Scientist: A tryptophan on a strand of our target, a cupin from Enterobacterales, marks the site for this 64-residue minibinder.

The target sequence is: MYRDIYFFDGRSVIRNFQDEYDNLVTFGFMVKGKYRWLAETTEHFRIYSGEAYFIIEGKRTLVQSGDEIIVPKNLTFEVEVTEHLDYRCFYD

The starting binder is: QRQIYSGEEASPQYQIITEALANADLSKSPEELIREAKEFSKEHGLTEEDAKIFIRMLLVVIAQ

Predicted starting complex, target first:
Amino acid sequence: MYRDIYFFDGRSVIRNFQDEYDNLVTFGFMVKGKYRWLAETTEHFRIYSGEAYFIIEGKRTLVQSGDEIIVPKNLTFEVEVTEHLDYRCFYD
Amino acid sequence: QRQIYSGEEASPQYQIITEALANADLSKSPEELIREAKEFSKEHGLTEEDAKIFIRMLLVVIAQ
Repeated sequence: MYRDIYFFDGRSVIRNFQDEYDNLVTFGFMVKGKYRWLAETTEHFRIYSGEAYFIIEGKRTLVQSGDEIIVPKNLTFEVEVTEHLDYRCFYD
Repeated sequence: QRQIYSGEEASPQYQIITEALANADLSKSPEELIREAKEFSKEHGLTEEDAKIFIRMLLVVIAQ
């Protein structure tokens, strides 16, 4: 099993690993704040707790616990976290 | 997931938490790491909120 852990500016952490089917999975946590990310591949976010707005191509979408949102490949997107966010990210 | 903007400064408390996580001996059991994080939070006078943030980040670090 392959563990890959990254911290960003002391306010976000992710860990990448392969699930039982060899699919890449990211576990993540973002402290309340504003973030800018790049989706190098299509990213499927699944929100487990907290609240945020995803800004994708200028469109703001509210997500909360239990919501999913997809960020298309090759897009820069913003996340405005309003309540500390626990999530997982899956990839196509 | 790649961050392309990091112009915001981390708070001193988050820097303390992140440094502790970076120095953690991950060969220890999850239970031991959680106990040590709670002791660290008390020792450094972290607020209840910041202590919870520390544990939430630790759970990501040690997730399976």

How do they meet?

Colleague: That tryptophan, the target's W37, lies on a strand that pairs with the binder's first strand, while binder helices cover the neighbouring surface. All structures and effects on binding here are computed, not measured. Each trial is compared with the template, the best design so far.

Scientist: In your opinion, does E49->F push predicted affinity up or down?

Colleague: Down. The binder's E49, in helix 3, hydrogen-bonds to the target's H84. Phenylalanine cannot make that bond, which may explain the loss, though the variant has no reliable placement to inspect.

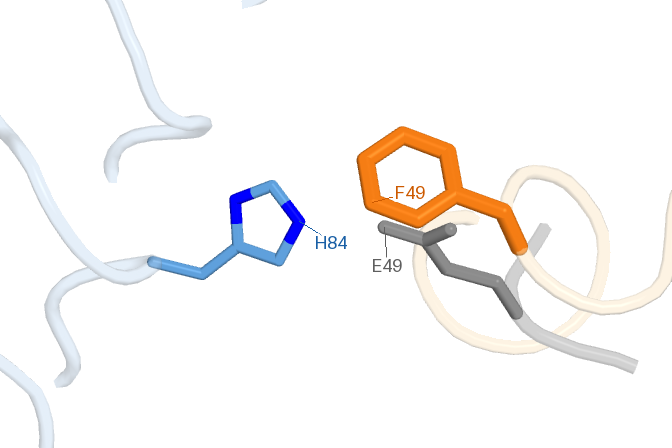
E49->F beside target H84, with the old side chain gray, the new one orange and target residues blue. Dashes in these pictures mark polar contacts in a single prediction; only those that persist from model to model count as bonds in the text.

Scientist: Is modelled binding lower or higher after Q3->F?

Colleague: Higher, so this becomes the template. The strand's glutamine rests against target F8 and W37 and hydrogen-bonds to D9. Phenylalanine gives up that bond but touches all three, and its ring probably suits the aromatic neighbours. Binder Y5 also gains a backbone bond with target R36, and binder S6 gains contacts with target D9 and Y35.

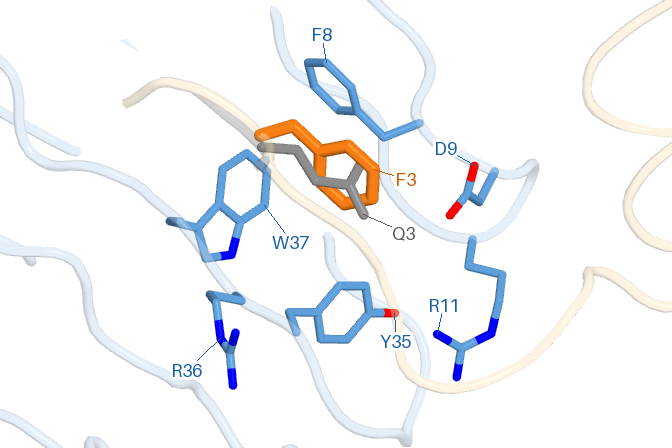
Q3->F with target F8, D9 and W37.

Scientist: Quick check on G7->R: predicted gain, loss, or wash?

Colleague: Loss. This loop position keeps its backbone bond with target K34, and arginine now leans on that lysine, but binder S6 loses its backbone bond to target D9. Perhaps the loop needs glycine's flexibility, or the positive charges repel.

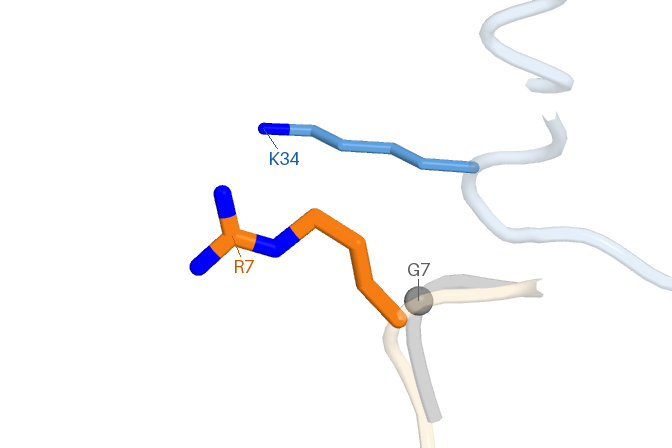
G7->R beside target K34.

Scientist: Is it fair to say that A22->D is predicted to outperform the template?

Colleague: No, it is on par. Either residue at this helix 1 position bonds to target R3 through the backbone, so the acid adds no evident contact. Alanine stays.

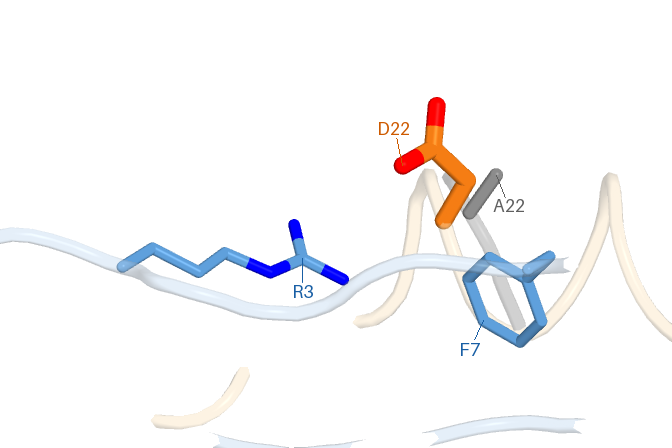
A22->D with target R3 and F7.

Scientist: Does V61->I reduce the expected affinity?

Colleague: No, it leaves it about as is. Both side chains reach from helix 3 to target I5 and F7, and the backbone bond to target R15 persists. The extra carbon seems merely tolerated, and valine stays.

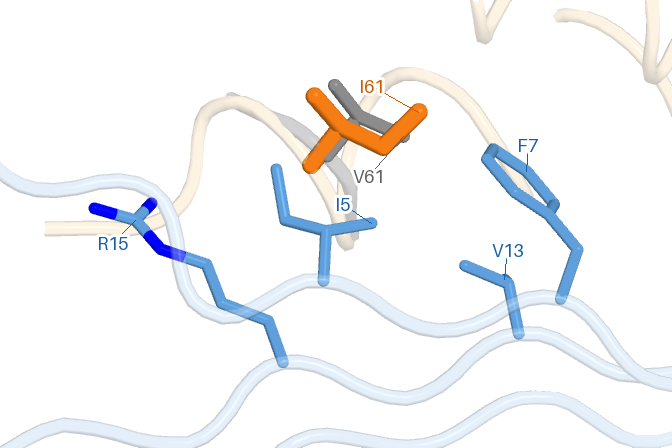
V61->I with target I5, F7 and R15.

Scientist: Which way does S6->N + Y14->S + I53->T push predicted affinity?

Colleague: Far down. In the template, binder S6 hydrogen-bonds to target D9 and touches Y35, binder Y14 lies against target R11 and V31, and binder I53 meets target H84. Smaller polar residues in both helices could strip away packing, but the variant's position is uncertain and no single change can be blamed.

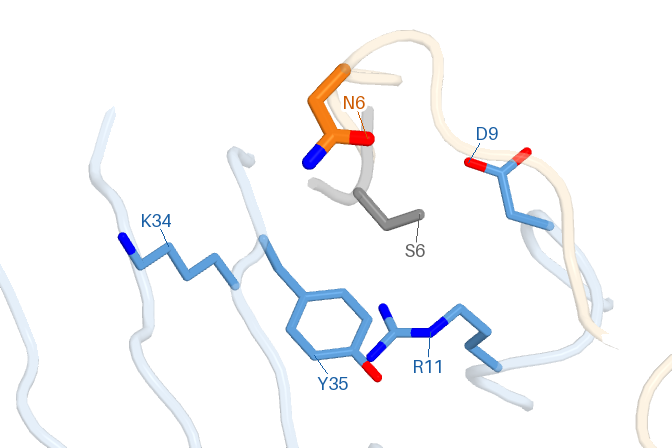
S6->N, with the variant laid onto the earlier design's pose, near target D9 and Y35.

Scientist: Is computed binding lower or higher after Y14->L?

Colleague: Higher, and leucine joins the template. Tyrosine in helix 1 touches target R11 and V31, whereas leucine touches only V31. A compact nonpolar side chain may fit that valine better, although the contacts alone don't explain the gain.

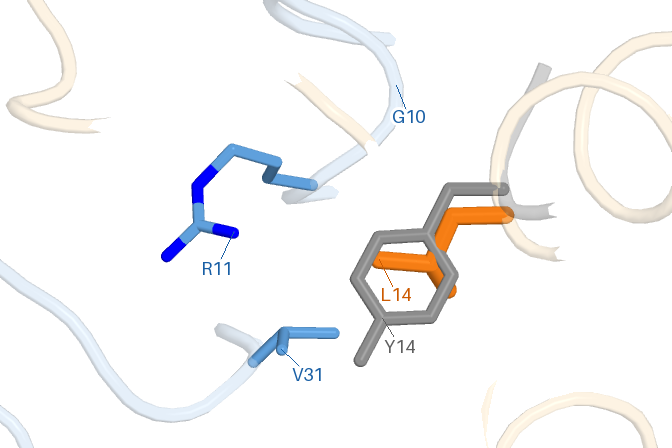
Y14->L with target G10, R11 and V31.

Scientist: And V60->E: gain, loss, or wash in the predictions?

Colleague: A large loss. Binder V60, in helix 3, nestles against target V13, I14, F27 and G28. The glutamate variant cannot be placed reliably, plausibly because burying a charge in that hydrophobic patch is costly.

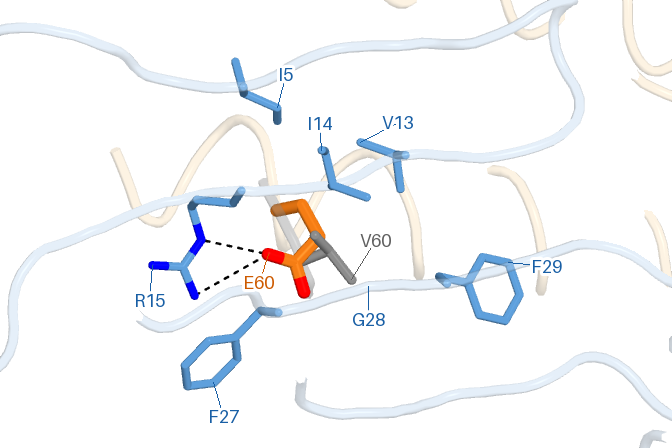
V60->E with target V13, I14, F27 and G28.

Scientist: Should I expect L21->A to outperform the template?

Colleague: No, the two are predicted to be level, so leucine stays. Alanine in helix 1 still touches target F7, though the backbone bond to target R3 goes. Binder A22 and V61 gain contact with F7, which may compensate.

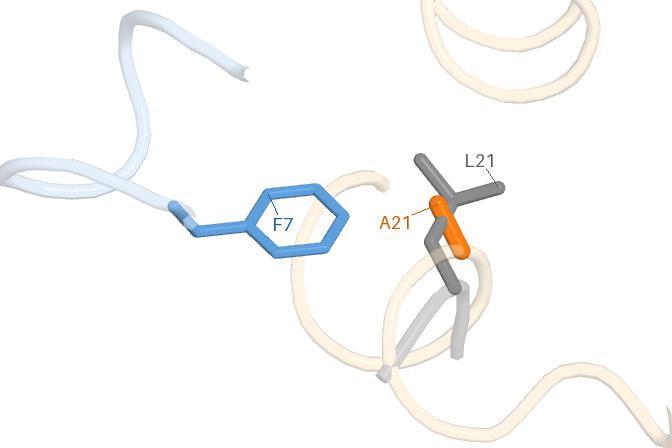
L21->A beside target F7.

Scientist: Does I16->L + K52->D + F54->H reduce modelled affinity?

Colleague: No, it raises it, and all three enter the template. None of these helical positions touches the target consistently, before or after. However, binder E49 gains a salt bridge with target K32 and packing against H84. The effect may be indirect, through how the helices sit, and the credit can't be divided.

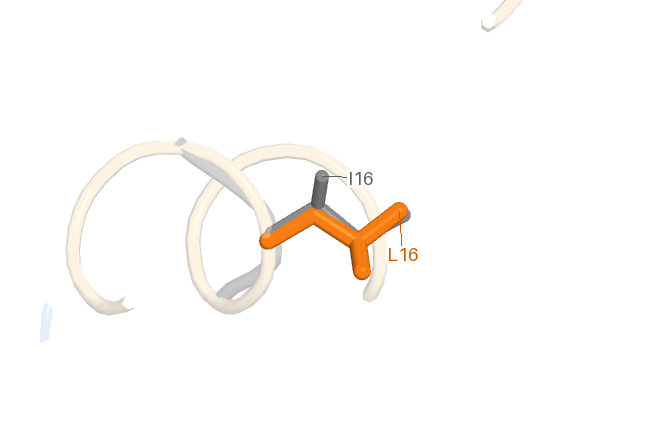
I16->L, with no target residue close enough to be drawn.

Scientist: What's your view of F3->K + L21->Q + L26->K: predicted affinity up or down?

Colleague: Down, by a lot. Binder K3 still meets target F8 and W37 and forms a salt bridge with D9. Binder Q21 stays on target F7, and loop position 26 shifts from target R3 to I5. Binder E8 adds contacts with target R11 and K34, but binder Q1 loses its packing against target F45 and Y87 and its backbone bond to Y91. Polar groups on nonpolar surfaces probably cost more than the salt bridge returns, though no change is tested alone.

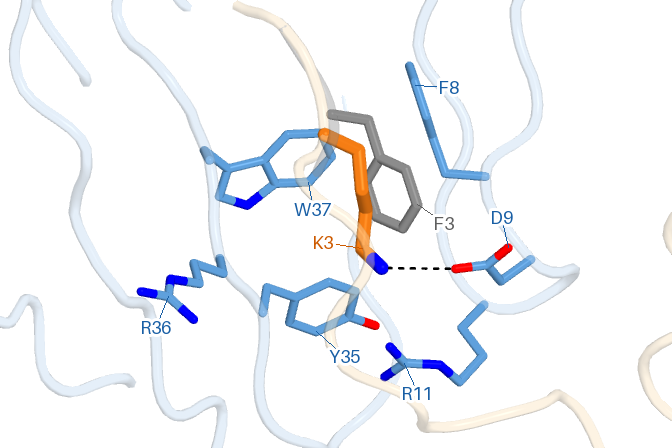
F3->K with target F8, D9 and W37.

Scientist: After I4->W, is expected binding lower or higher?

Colleague: Lower. The strand's isoleucine fits against target R36, W37, L38 and T76. Tryptophan keeps only the backbone bond with R36, and binder Q1 loses contacts with target W37, E43 and F45. The ring is probably too bulky here.

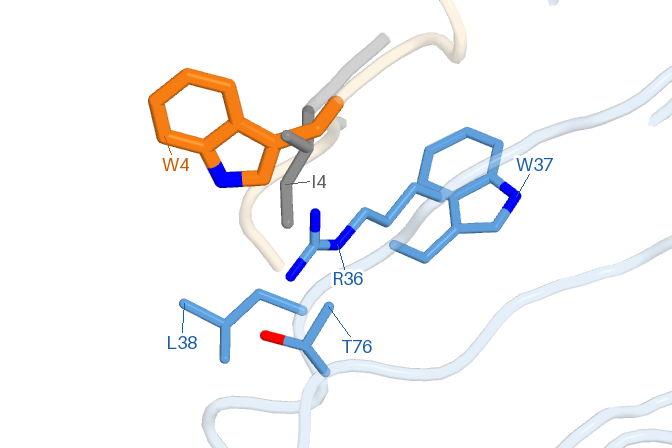
I4->W with target R36, W37, L38 and T76.

Scientist: A quick check on E8->D: computed gain, loss, or wash?

Colleague: Wash, so glutamate stays. Either acid in this loop forms a salt bridge with target R11. Aspartate also rests against R11 and hydrogen-bonds to the target's K34 backbone, without apparent benefit.

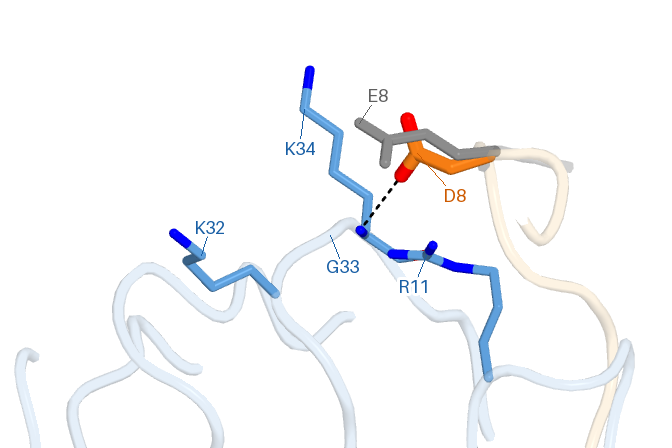
E8->D with target R11 and K34.

Scientist: Is A22->L + L26->F + V60->A predicted to outperform the template?

Colleague: No, it underperforms. Binder L22 sits against target F7, which alanine only grazes, but binder F26 trades packing on target R3 for glancing contact with R3 and I5. Binder A60 makes a backbone bond to target R15 while losing valine's hydrophobic patch, and binder T18 leaves target G10. The vacated patch is a plausible cause, but this trial doesn't isolate it.

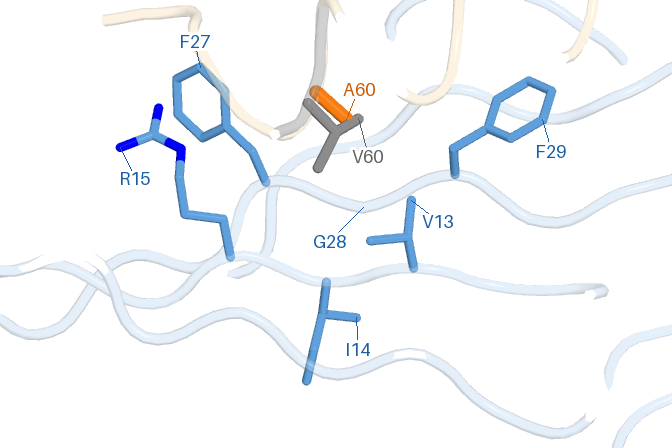
V60->A with target V13, I14, R15 and F27.

Scientist: Does E9->K reduce predicted affinity?

Colleague: No, it stays much the same, and the template is kept. Either residue in this loop only brushes target R11, which may be why reversing the charge matters little. Binder L21 and A22 gain backbone bonds to target R3, to no clear effect.

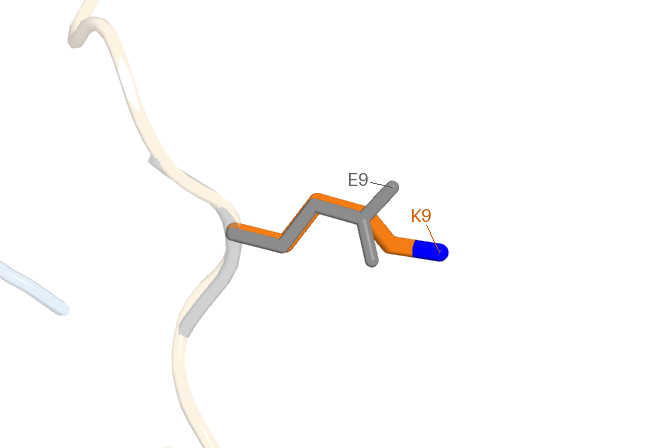
E9->K, with no target residue near enough to be drawn.

Scientist: Does modelled affinity go up or down with F3->I?

Colleague: Down. Phenylalanine lies against target F8, D9 and W37, while isoleucine just skims R36 and W37. Binder S6 swaps a hydrogen bond from target D9 to R11, and binder Q1 and R2 lose contacts with target E43 and E40, although binder V61 gains target F7. Hydrophobicity alone seems insufficient, and the flat ring probably matters.

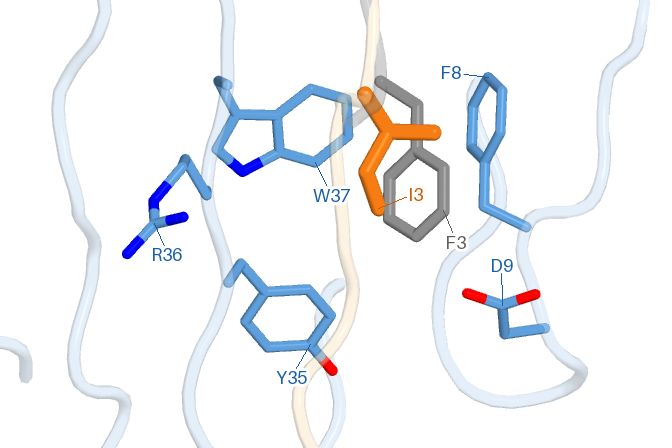
F3->I with target F8, D9, R36 and W37.

Scientist: Which design is best overall?

Colleague: The one carrying Q3->F + Y14->L + I16->L + K52->D + F54->H. It is predicted to bind far better than the start, with a confidently modelled interface.

Its sequence is: QRFIYSGEEASPQLQLITEALANADLSKSPEELIREAKEFSKEHGLTEEDADIHIRMLLVVIAQ

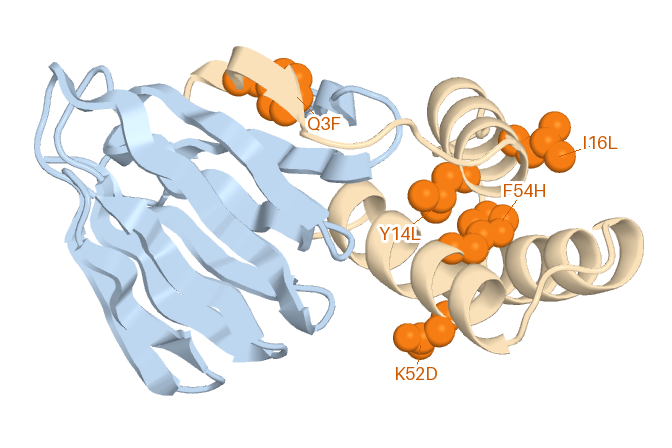
The whole final complex, with the target pale blue, the binder pale orange and side chains that differ from the start as orange spheres.

Scientist: So what does this target want from a binder?

Colleague: The predictions favor a strand paired with target R36 and L38, with an aromatic ring at binder position 3 against target F8 and W37, a modest branched side chain at 4, and glycine at 7. In the helices, they favor leucine at 14 against target V31, valine at 60 in the hydrophobic patch, and glutamate at 49 near target K32 and H84, supported by binder L16, D52 and H54 as a set. Binder Q1, R56 and M57 also make broad contacts but are untested, while positions 8, 9, 21, 22 and 61 tolerate the single changes tried. The predictions argue against a charge like glutamate's at 60, great bulk at 4, arginine at 7, phenylalanine at 49, and giving up the ring at 3.